# An antibody Fv against a phosphohydrolase

An aspartate in a run of acidic residues sits at the centre of this site on a phosphohydrolase from Alphaproteobacteria. Every structure and outcome here is computed, with each swap's effect inferred from how a prediction model rates the interface.

Target: MAVTAEKYKTAYDLIAEGASIKKKATFRSFDESTAEDWAAIITYNDEGTQTQVLDLCLEHLEKLKHPQPASPVDRYEHSLQTATRAWRDGRDDDDEIIVAALLHDIGDFFAPHNHGDFCASVLKPYVRPEVYWIVKHHELFQGYHFFHHYGVDRNVREKHRGHEFFESCRQFCDDYDQTAFDPNYNTMPLEAFMPALHRVLDKPKNDPFSAS

Starting binder: VH: DVQLQESGPSLVKPSQTLSLTCSVTGDSSIYDLWSWIRKFPGNRLEYMGYVFYLGKTYYNPSLKSRISITRDTSKNQYYLDLNSVTTEDTATYYCANGRRGYWGQGTLVTVSA VL: DIVLTQSPATLSVTPGNSVSLSCRASQSVFDSLHWYQQKSHESPRLLIKFASQSVSGIPSRFSGSGSGTDFTLSINSVETEDFGMYFCQQRMFYPRTFGGGTKLEIK

Computed backbone of the complex, before any changes:
């Protein structure tokens, strides 16, 4: 069906015109919805509950403090230590690697069998493809260091050799992630990383609802 | 080890653009960043900015409207452009590897009519 | 910008004695503080990274300590080759900043 220019107005058009915006959408399915319904949703929904990814990431990072009696450190300490090791290796100007190091395990409670995919999906709007790829594959790559103790092929990561981000992921895992189990390490506190966290997570690289 | 060498003019007139090249040889990492730092008469050091291997830049706000740092990774060269110079931009200019702390020899650039 | 204050501005020492150079930050930079040496007509040389980490090729008589706002570079048994300028640099906040330097000179 053809839509003429004088007939169709978006929710944003209604808001810009100063139209009377109803307080609540009334549809029972998305197919029934109207521009007026979506003007209500845009106008009256609490942005704080849908856009503050950093706060949610920090909540999940805090959940990693749960005791792990057999492990040398809890995953909160491991996460901060991974970031600190990257920082001290001169990565202190690469905010996206530092944020990835801090947050690469945050899915462990929620998605214990694929937390790499969980965390990579959370970070995808905020980080470059290289960093997304590192986080997505870090479980496989760090397995080089321990899979053989489970009787599993430690070289599974080699199926990715030749990929443009293979070496980047190998370095992240070998140098920062698998080494981050020293309970006596002088690990930097979370406060040190907050500026980097804000620079990366306060705004996505591509907001589908903005011109840029 | 990494070796850095600055090159470019030693004299620039006021209002012109100062353009310098940093040539890098030796063992470099894809995660290195390359900085420009200048030392004024009287030994004051100023961090000017950097370019990351993947292209991200940072510029000191005091220079942001005048500075550009770019790269040509195929030549392993990094470039500083500083626009609209004045005599206050007279300094020794260094390129440096921020991660490893190596600096070039420096090149003195004098801005005078 | 983070201000780094180095003291003393000039330090005269007889070779063989030990010295300490101070760097104080206007707010905490945690351990993100580097020490550089620059001799006359030379490029700066990194001595200590991240407050206290050794750098390959630097003599063991150089050591660093401190965190937060107060940092110290120590030179045990100063040698004649050590005379020159010493700078601290913080890398916690943008822009990265340098201290004003300490000149180490022969007494």
């Amino acid at each position: 069906m053809a839509v003429t220019a004088e007939k169709y107005k978006t929710a944003y058009d209604l808001i810009a015109e100063g139209a009377s915006i109803k307080k609540k959408a009334t549809f029972r399915s998305f197919d029934e919805s109207t521009a007026e319904d979506w003007a209500a949703i845009i106008t009256y929904n609490d942005e704080g509950t849908q856009t503050q990814v950093l706060d949610l990431c920090l909540e999940h990072l805090e959940k990693l403090k749960h005791p792990q009696p057999a492990s040398p450190v809890d995953r909160y300490e491991h996460s901060l230590q991974t970031a600190t090791r990257a920082w001290r290796d001169g990565r202190d100007d690469d905010d996206e690697i530092i944020v990835a190091a801090l947050l690469h395990d945050i899915g462990d409670f929620f998605a214990p069998h694929n937390h790499g995919d969980f965390c990579a999906s959370v970070l995808k709007p905020y980080v470059r493809p290289e960093v997304y790829w590192i986080v997505k594959h870090h479980e496989l790559f760090q397995g080089y260091h321990f899979f053989h103790h489970y009787g599993v092929d430690r070289n599974v990561r080699e199926k990715h050799r030749g990929h443009e981000f293979f070496e980047s992921c190998r370095q992240f895992c070998d140098d920062y992630d698998q080494t981050a189990f020293d309970p006596n390490y002088n690990t930097m506190p979370l406060e040190a990383f907050m500026p980097a966290l804000h620079r990366v997570l306060d705004k996505p690289k591509n907001d589908p609802f903005s011109a840029s | 080890d990494v070796q850095l060498q600055e090159s470019g003019p030693s004299l620039v007139k006021p209002s012109q653009t100062l353009s310098l090249t940093c040539s890098v040889t030796g063992d470099s990492s894809i995660y290195d960043l390359w900085s420009w730092i200048r030392k004024f008469p009287g030994n004051r050091l100023e961090y000017m900015g950097y370019v990351f291997y993947l292209g991200k830049t940072y510029y000191n706000p005091s220079l942001k409207s005048r500075i550009s740092i770019t790269r040509d990774t195929s030549k392993n060269q990094y470039y500083l452009d500083l626009n609209s110079v004045t005599t206050e931009d007279t300094a020794t200019y260094y390129c440096a590897n921020g991660r490893r702390g190596y600096w070039g020899q420096g090149t003195l650039v004098t801005v005078s009519a | 910008d983070i201000v780094l204050t180095q003291s003393p501005a000039t330090l005269s020492v007889t070779p063989g004695n030990s010295v300490s150079l101070s760097c104080r930050a206007s707010q905490s930079v945690f351990d993100s503080l580097h020490w550089y040496q620059q001799k006359s007509h030379e490029s700066p040389r990194l001595l200590i990274k991240f407050a206290s980490q050794s750098v390959s090729g630097i003599p063991s008589r150089f050591s660093g300590s401190g965190s937060g706002t107060d940092f110290t570079l120590s030179i045990n048994s100063v040698e004649t080759e050590d005379f020159g300028m010493y700078f601290c640099q913080q890398r916690m906040f943008y822009p990265r900043t340098f201290g004003g330097g300490t000149k180490l000179e022969i007494k």

Numbering is sequential along each chain, with no antibody scheme applied. Binder residues are marked heavy or light, and the rest are the target's.

The central aspartate, Asp93, lies in a loop running from Gly90 to Asp94, just after the helical Trp87, Arg88 and Asp89. Each variant is made from and compared with the current lead, initially the starting binder.

## Heavy Phe52Leu

Would heavy Phe52Leu give a firmer predicted hold on the target? No, a looser one. The CDR-H2 ring rests against Asp94 and Arg128. The leucine variant cannot be placed reliably, so no new contacts explain the loss.

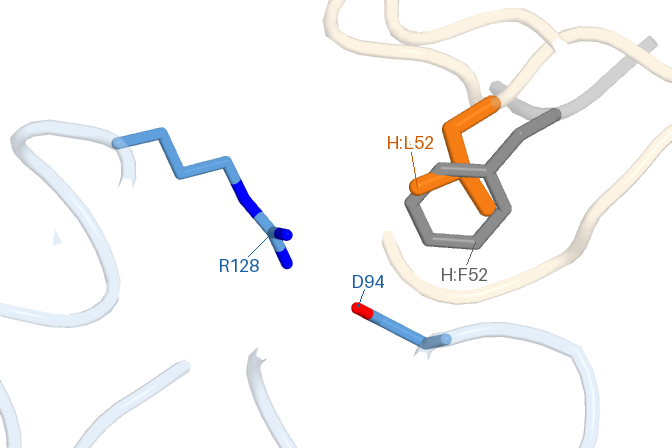
Heavy Phe52Leu near Asp94 and Arg128, with the old side chain gray, the new one orange and target residues blue. These views use one predicted model apiece and draw its polar contacts as dashes; the description keeps to bonds found in a majority of the models.

## Heavy Leu54Asn + light Arg91Glu

Is heavy Leu54Asn + light Arg91Glu predicted to favour binding? No, it is strongly unfavourable. Heavy Leu54 lies against Arg128, while light Arg91 in CDR-L3 forms salt bridges with Asp92 and Asp93. The variant's pose is uncertain. Repulsion between glutamate and those aspartates is a likely cause, though neither swap is tested alone.

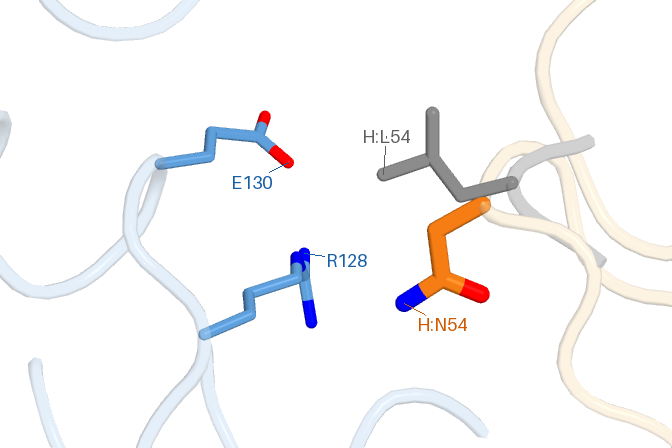
Heavy Leu54Asn near Arg128 and Glu130, laid onto the earlier design's pose.

## Light Ser32Glu

Does light Ser32Glu weaken predicted binding? Yes, greatly. This CDR-L1 serine hydrogen-bonds to Trp87, and the variant has no dependable pose. Glutamate may be too long for the space, and may bring negative charge too near Asp92.

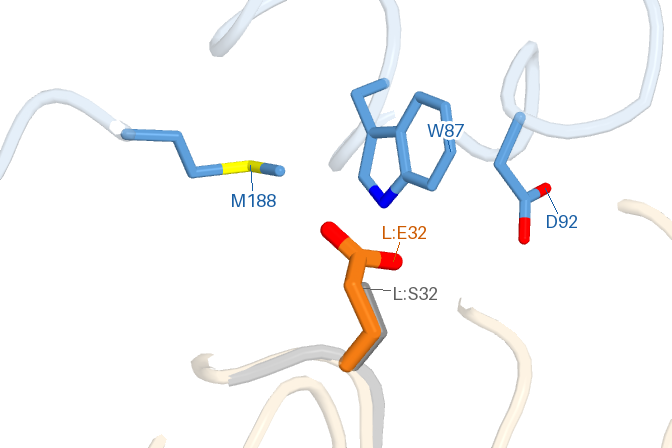
Light Ser32Glu near Trp87, Asp92 and Met188, laid onto the earlier design's pose.

## Heavy Tyr31Ser + Leu33Ser

With heavy Tyr31Ser + Leu33Ser, would the modelled grip be firmer? Yes, much firmer, and this becomes the current lead. In CDR-H1, heavy Tyr31 touches the target's Arg91, Ser168 and Gln171, whereas serine keeps only Arg91. Heavy Leu33 simply leans on Asp93, but serine adds a hydrogen bond.

Elsewhere, light Arg91 settles against Asp92, light Tyr94 loses its hydrogen bond to Asp93, and light Arg96 loses its salt bridge to Asp92. Small hydroxyl side chains plausibly suit this charged loop, although the credit belongs to the pair.

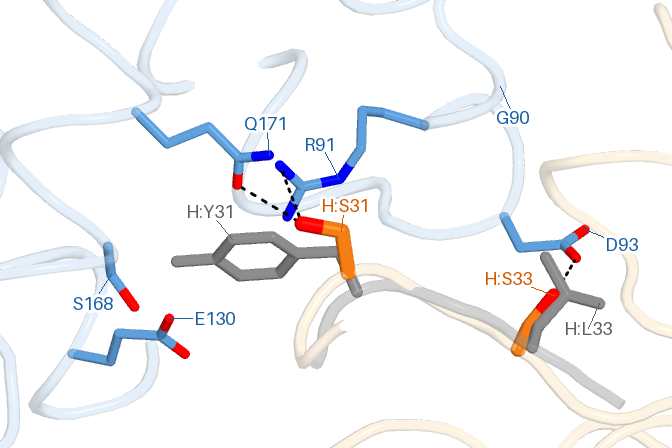
Heavy Tyr31Ser + Leu33Ser near the target's Arg91, Asp93, Ser168 and Gln171.

## Heavy Ser33Gly + light Phe50Met

Is heavy Ser33Gly + light Phe50Met a favourable change in the model? No, it is unfavourable. Glycine gives up the serine's hydrogen bond and packing with Asp93. In CDR-L2, methionine still meets Trp87 and Arg88, but without a flat aromatic face. Either loss could matter.

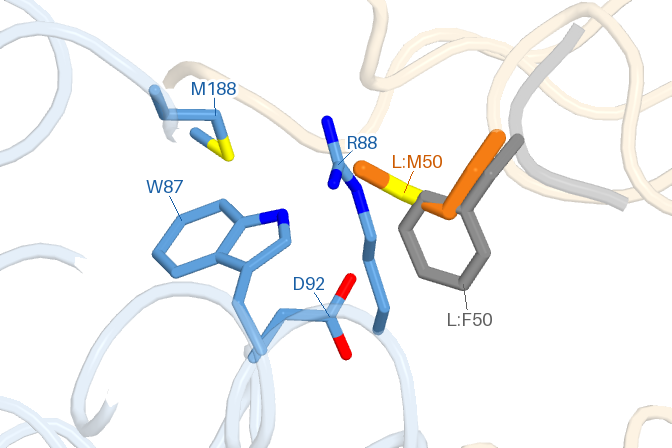
Light Phe50Met near Trp87 and Arg88.

## Light Tyr94Lys

Does light Tyr94Lys reduce predicted affinity? Yes, it does. The CDR-L3 tyrosine lies along Arg199. Lysine keeps that contact and gains a salt bridge to Asp95, but puts positive charge beside Arg199. Heavy Lys56 also ends up near Lys205. Repulsion may outweigh the new bridge.

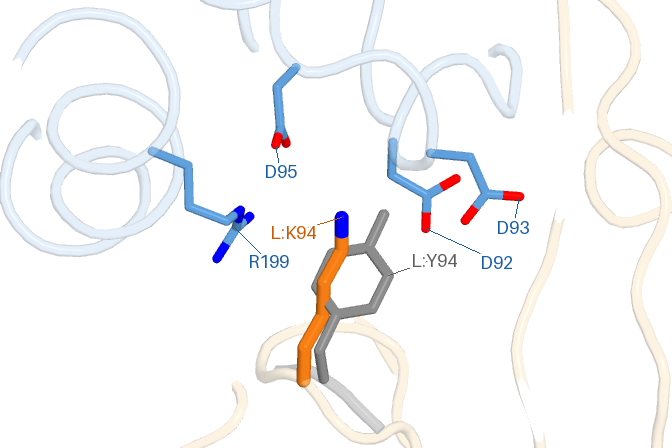
Light Tyr94Lys near Asp95 and Arg199.

## Heavy Arg99Tyr + light Tyr94Pro

Would heavy Arg99Tyr + light Tyr94Pro tighten the predicted hold? No, it loosens it sharply. Heavy Arg99 in CDR-H3 forms a salt bridge and a backbone hydrogen bond with Asp89, bonds to Tyr176, and packs along Gly90 and the target's Arg91. Tyrosine cannot supply its charge, while proline removes the ring beside Arg199 and may distort CDR-L3. With no trustworthy pose, these explanations remain tentative.

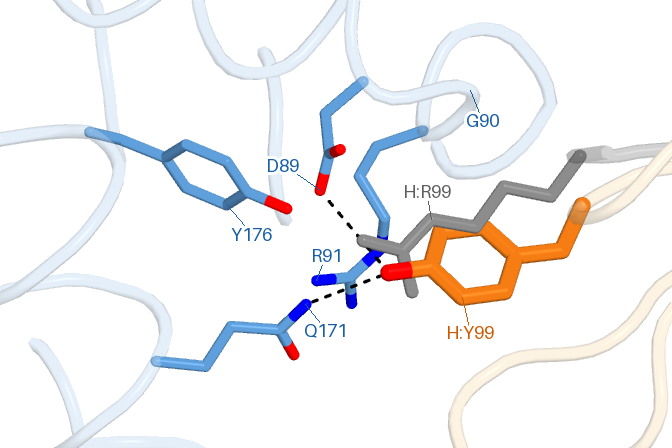
Heavy Arg99Tyr near the target's Asp89, Gly90, Arg91 and Tyr176.

## Heavy Leu54Gln + light Arg91Ser

Is heavy Leu54Gln + light Arg91Ser expected to help binding? No, it is very harmful. At heavy 54, both leucine and glutamine only graze the target around Arg128. At light 91, serine offers a hydrogen bond to Asp92 in place of the salt bridges to Asp92 and Asp93.

Heavy Ser33 and Tyr50 also stop packing against Asp93, and light Arg96 loses its bond to the Asp92 backbone. This suggests that light Arg91 anchors the acidic loop, though it has again changed alongside heavy 54.

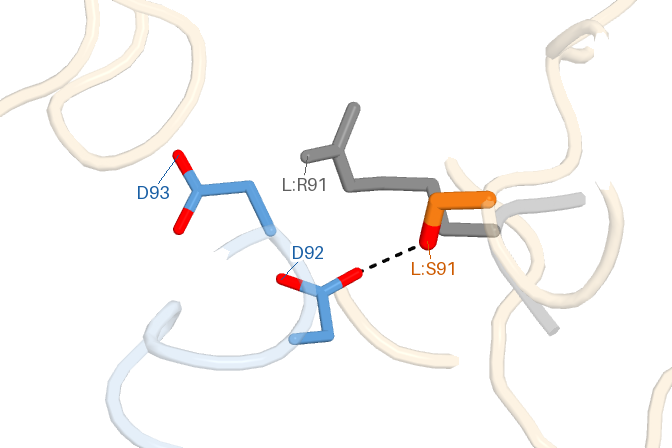
Light Arg91Ser near Asp92 and Asp93.

## Heavy Phe52Leu + Lys56Thr

Does heavy Phe52Leu + Lys56Thr weaken computed binding? No, it strengthens it, and the variant becomes the current lead. Leucine meets Asp94 as phenylalanine did, and neither residue at heavy 56 makes a lasting contact. Heavy Ser31 gains a backbone hydrogen bond with the target's Arg91, and heavy Leu54 now rests on Glu130.

Heavy Phe52Leu alone fared worse in the starting binder, so the gain may come from removing the lysine, or from leucine fitting better alongside the CDR-H1 serines.

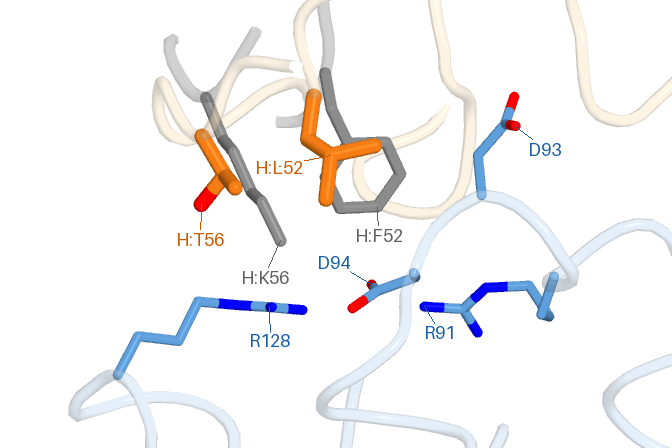
Heavy Phe52Leu + Lys56Thr near Asp93, Asp94 and Arg128.

## Heavy Arg99Asn + light Phe30Tyr

With heavy Arg99Asn + light Phe30Tyr, would the binder be predicted to hold on more firmly? No, less firmly. Asparagine touches only Gly90, giving up arginine's bonds to Asp89, and heavy Ser31 loses its hydrogen bonds to the target's Arg91. In CDR-L1, tyrosine keeps Pro189 and Ala192 but leaves Glu191. The missing salt bridge is a plausible cause, though the swaps are not separated.

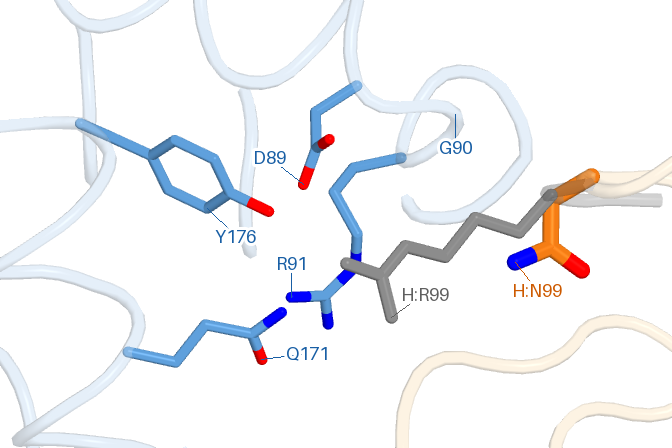
Heavy Arg99Asn near the target's Asp89, Gly90 and Arg91.

## Heavy Ser35Gly

Is heavy Ser35Gly favourable for predicted binding? No, it is unfavourable. The serine only brushes Asp93, and glycine has no steady contact. Light Phe50 gains packing with Asp92 while light Arg91 loses it, and heavy Ser31 stops hydrogen-bonding to the target's Arg91. The serine may therefore work indirectly, by supporting CDR-H1.

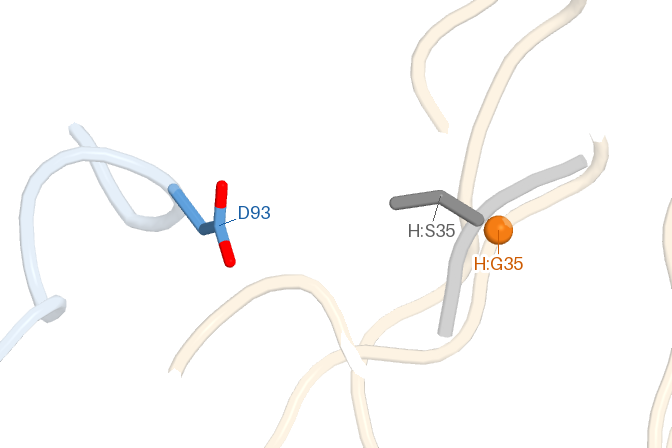
Heavy Ser35Gly near Asp93.

## Heavy Leu54Ser

Does heavy Leu54Ser weaken modelled binding? No, it strengthens it, giving a new current lead. Leucine sits against Glu130, whereas serine just skims Arg128. No new bond accounts for the gain, but a small polar residue may let these charged neighbours stay hydrated. The earlier polar swaps here came with the loss of light Arg91, which could have masked any benefit.

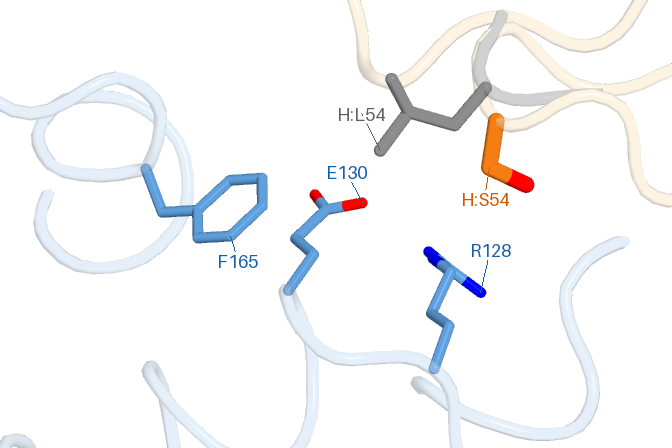
Heavy Leu54Ser near Arg128, Glu130 and Phe165.

## Heavy Ile30Phe

Would heavy Ile30Phe firm up the predicted grip? No, it is about as firm as before, and the current lead stays. The CDR-H1 isoleucine scarcely reaches Glu130 and Ser168, while phenylalanine spreads over Glu167, Ser168 and Gln171. Heavy Leu52 gains contact with Asp93, but heavy Ser31 loses a hydrogen bond to the target's Arg91. The gains and losses may cancel.

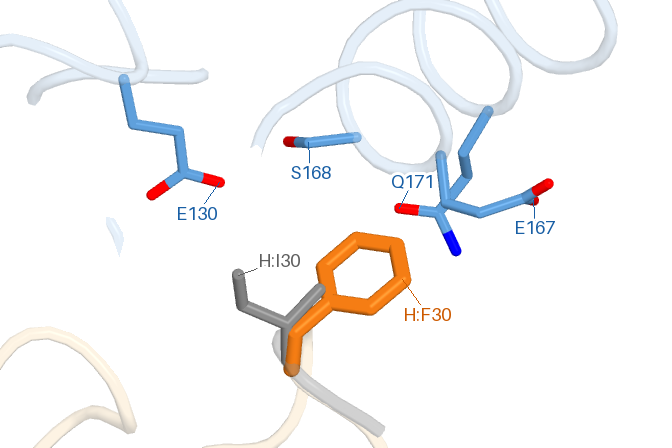
Heavy Ile30Phe near Glu167, Ser168 and Gln171.

## Heavy Ser31Tyr + Leu52Phe

Is heavy Ser31Tyr + Leu52Phe predicted to be beneficial? No, restoring these starting residues is harmful. Tyrosine still packs against the target's Arg91, but trades serine's hydrogen bonds with that residue and Gln171 for a bond to the Ser168 backbone. Phenylalanine meets Asp94 as leucine does. New hydrogen bonds from heavy Tyr53 to Glu130 and light Tyr94 to Asp93 do not compensate. The smaller pair may seat the loop better.

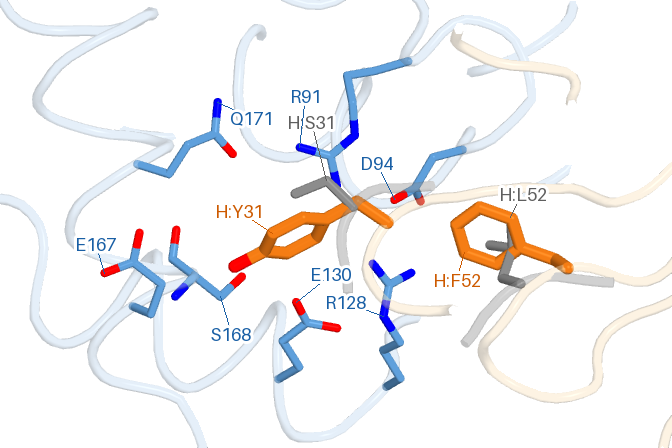
Heavy Ser31Tyr + Leu52Phe near the target's Arg91, Asp94, Ser168 and Gln171.

## Heavy Ser33Asn + light Tyr94Phe

Does heavy Ser33Asn + light Tyr94Phe weaken predicted binding? Yes, it does. Asparagine touches Asp93 without serine's hydrogen bond, and heavy Ser31 loses a bond to the target's Arg91. Phenylalanine preserves the packing on Arg199. The contacts point towards heavy 33, but the missing tyrosine hydroxyl could also contribute.

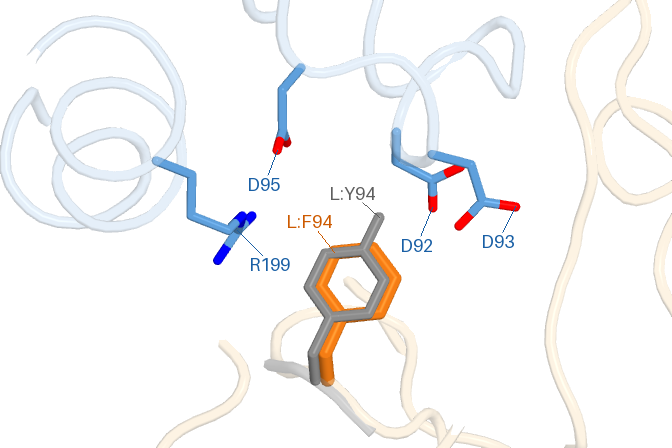
Light Tyr94Phe near Asp93, Asp95 and Arg199.

## The resulting design

The best design carries heavy Tyr31Ser + Leu33Ser + Phe52Leu + Leu54Ser + Lys56Thr, with the light chain unchanged. Its interface is modelled with confidence, and its predicted binding is far better than the starting binder's.

Final binder: VH: DVQLQESGPSLVKPSQTLSLTCSVTGDSSISDSWSWIRKFPGNRLEYMGYVLYSGTTYYNPSLKSRISITRDTSKNQYYLDLNSVTTEDTATYYCANGRRGYWGQGTLVTVSA VL: DIVLTQSPATLSVTPGNSVSLSCRASQSVFDSLHWYQQKSHESPRLLIKFASQSVSGIPSRFSGSGSGTDFTLSINSVETEDFGMYFCQQRMFYPRTFGGGTKLEIK

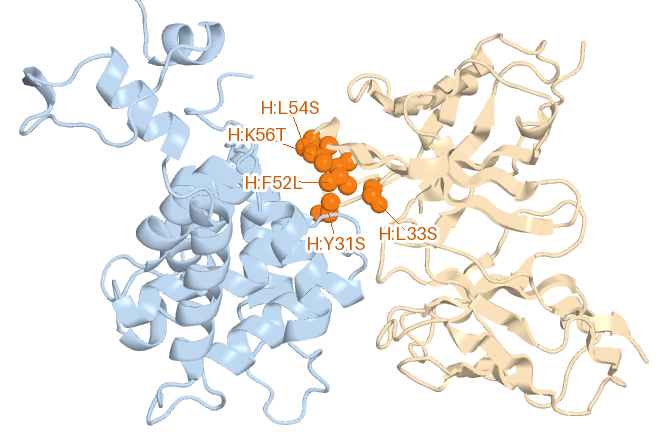
The final complex, with the target pale blue, the binder pale orange and side chains that differ from the start as orange spheres.

## What this target wants

The predictions favour positive charge facing the acidic stretch, with light Arg91 at Asp92 and Asp93, light Arg96 at Asp93, and heavy Arg99 at Asp89. Beside these, they favour small hydrogen-bonding side chains: heavy Ser31 at the target's Arg91, heavy Ser33 at Asp93, and light Ser32 at Trp87. Serine also suits heavy 35 and 54, despite making little contact.

Aromatic packing completes the modelled interface, with heavy Tyr50 on Asp93, light Phe50 on Trp87 and Arg88, light Phe30 on Pro189 and Ala192, and light Tyr94 on Arg199. Heavy Tyr50, like light Arg96, light Asp31 at Arg88 and light Met92 at Trp87, is never varied, so its importance is inferred from contacts alone.

The predictions argue against replacing light Arg91 or heavy Arg99, and against glutamate at light 32, lysine at light 94 or glycine at heavy 35. They also disfavour restoring the rings at heavy 31 and 52 together, while extra bulk at heavy 30 brings no predicted gain.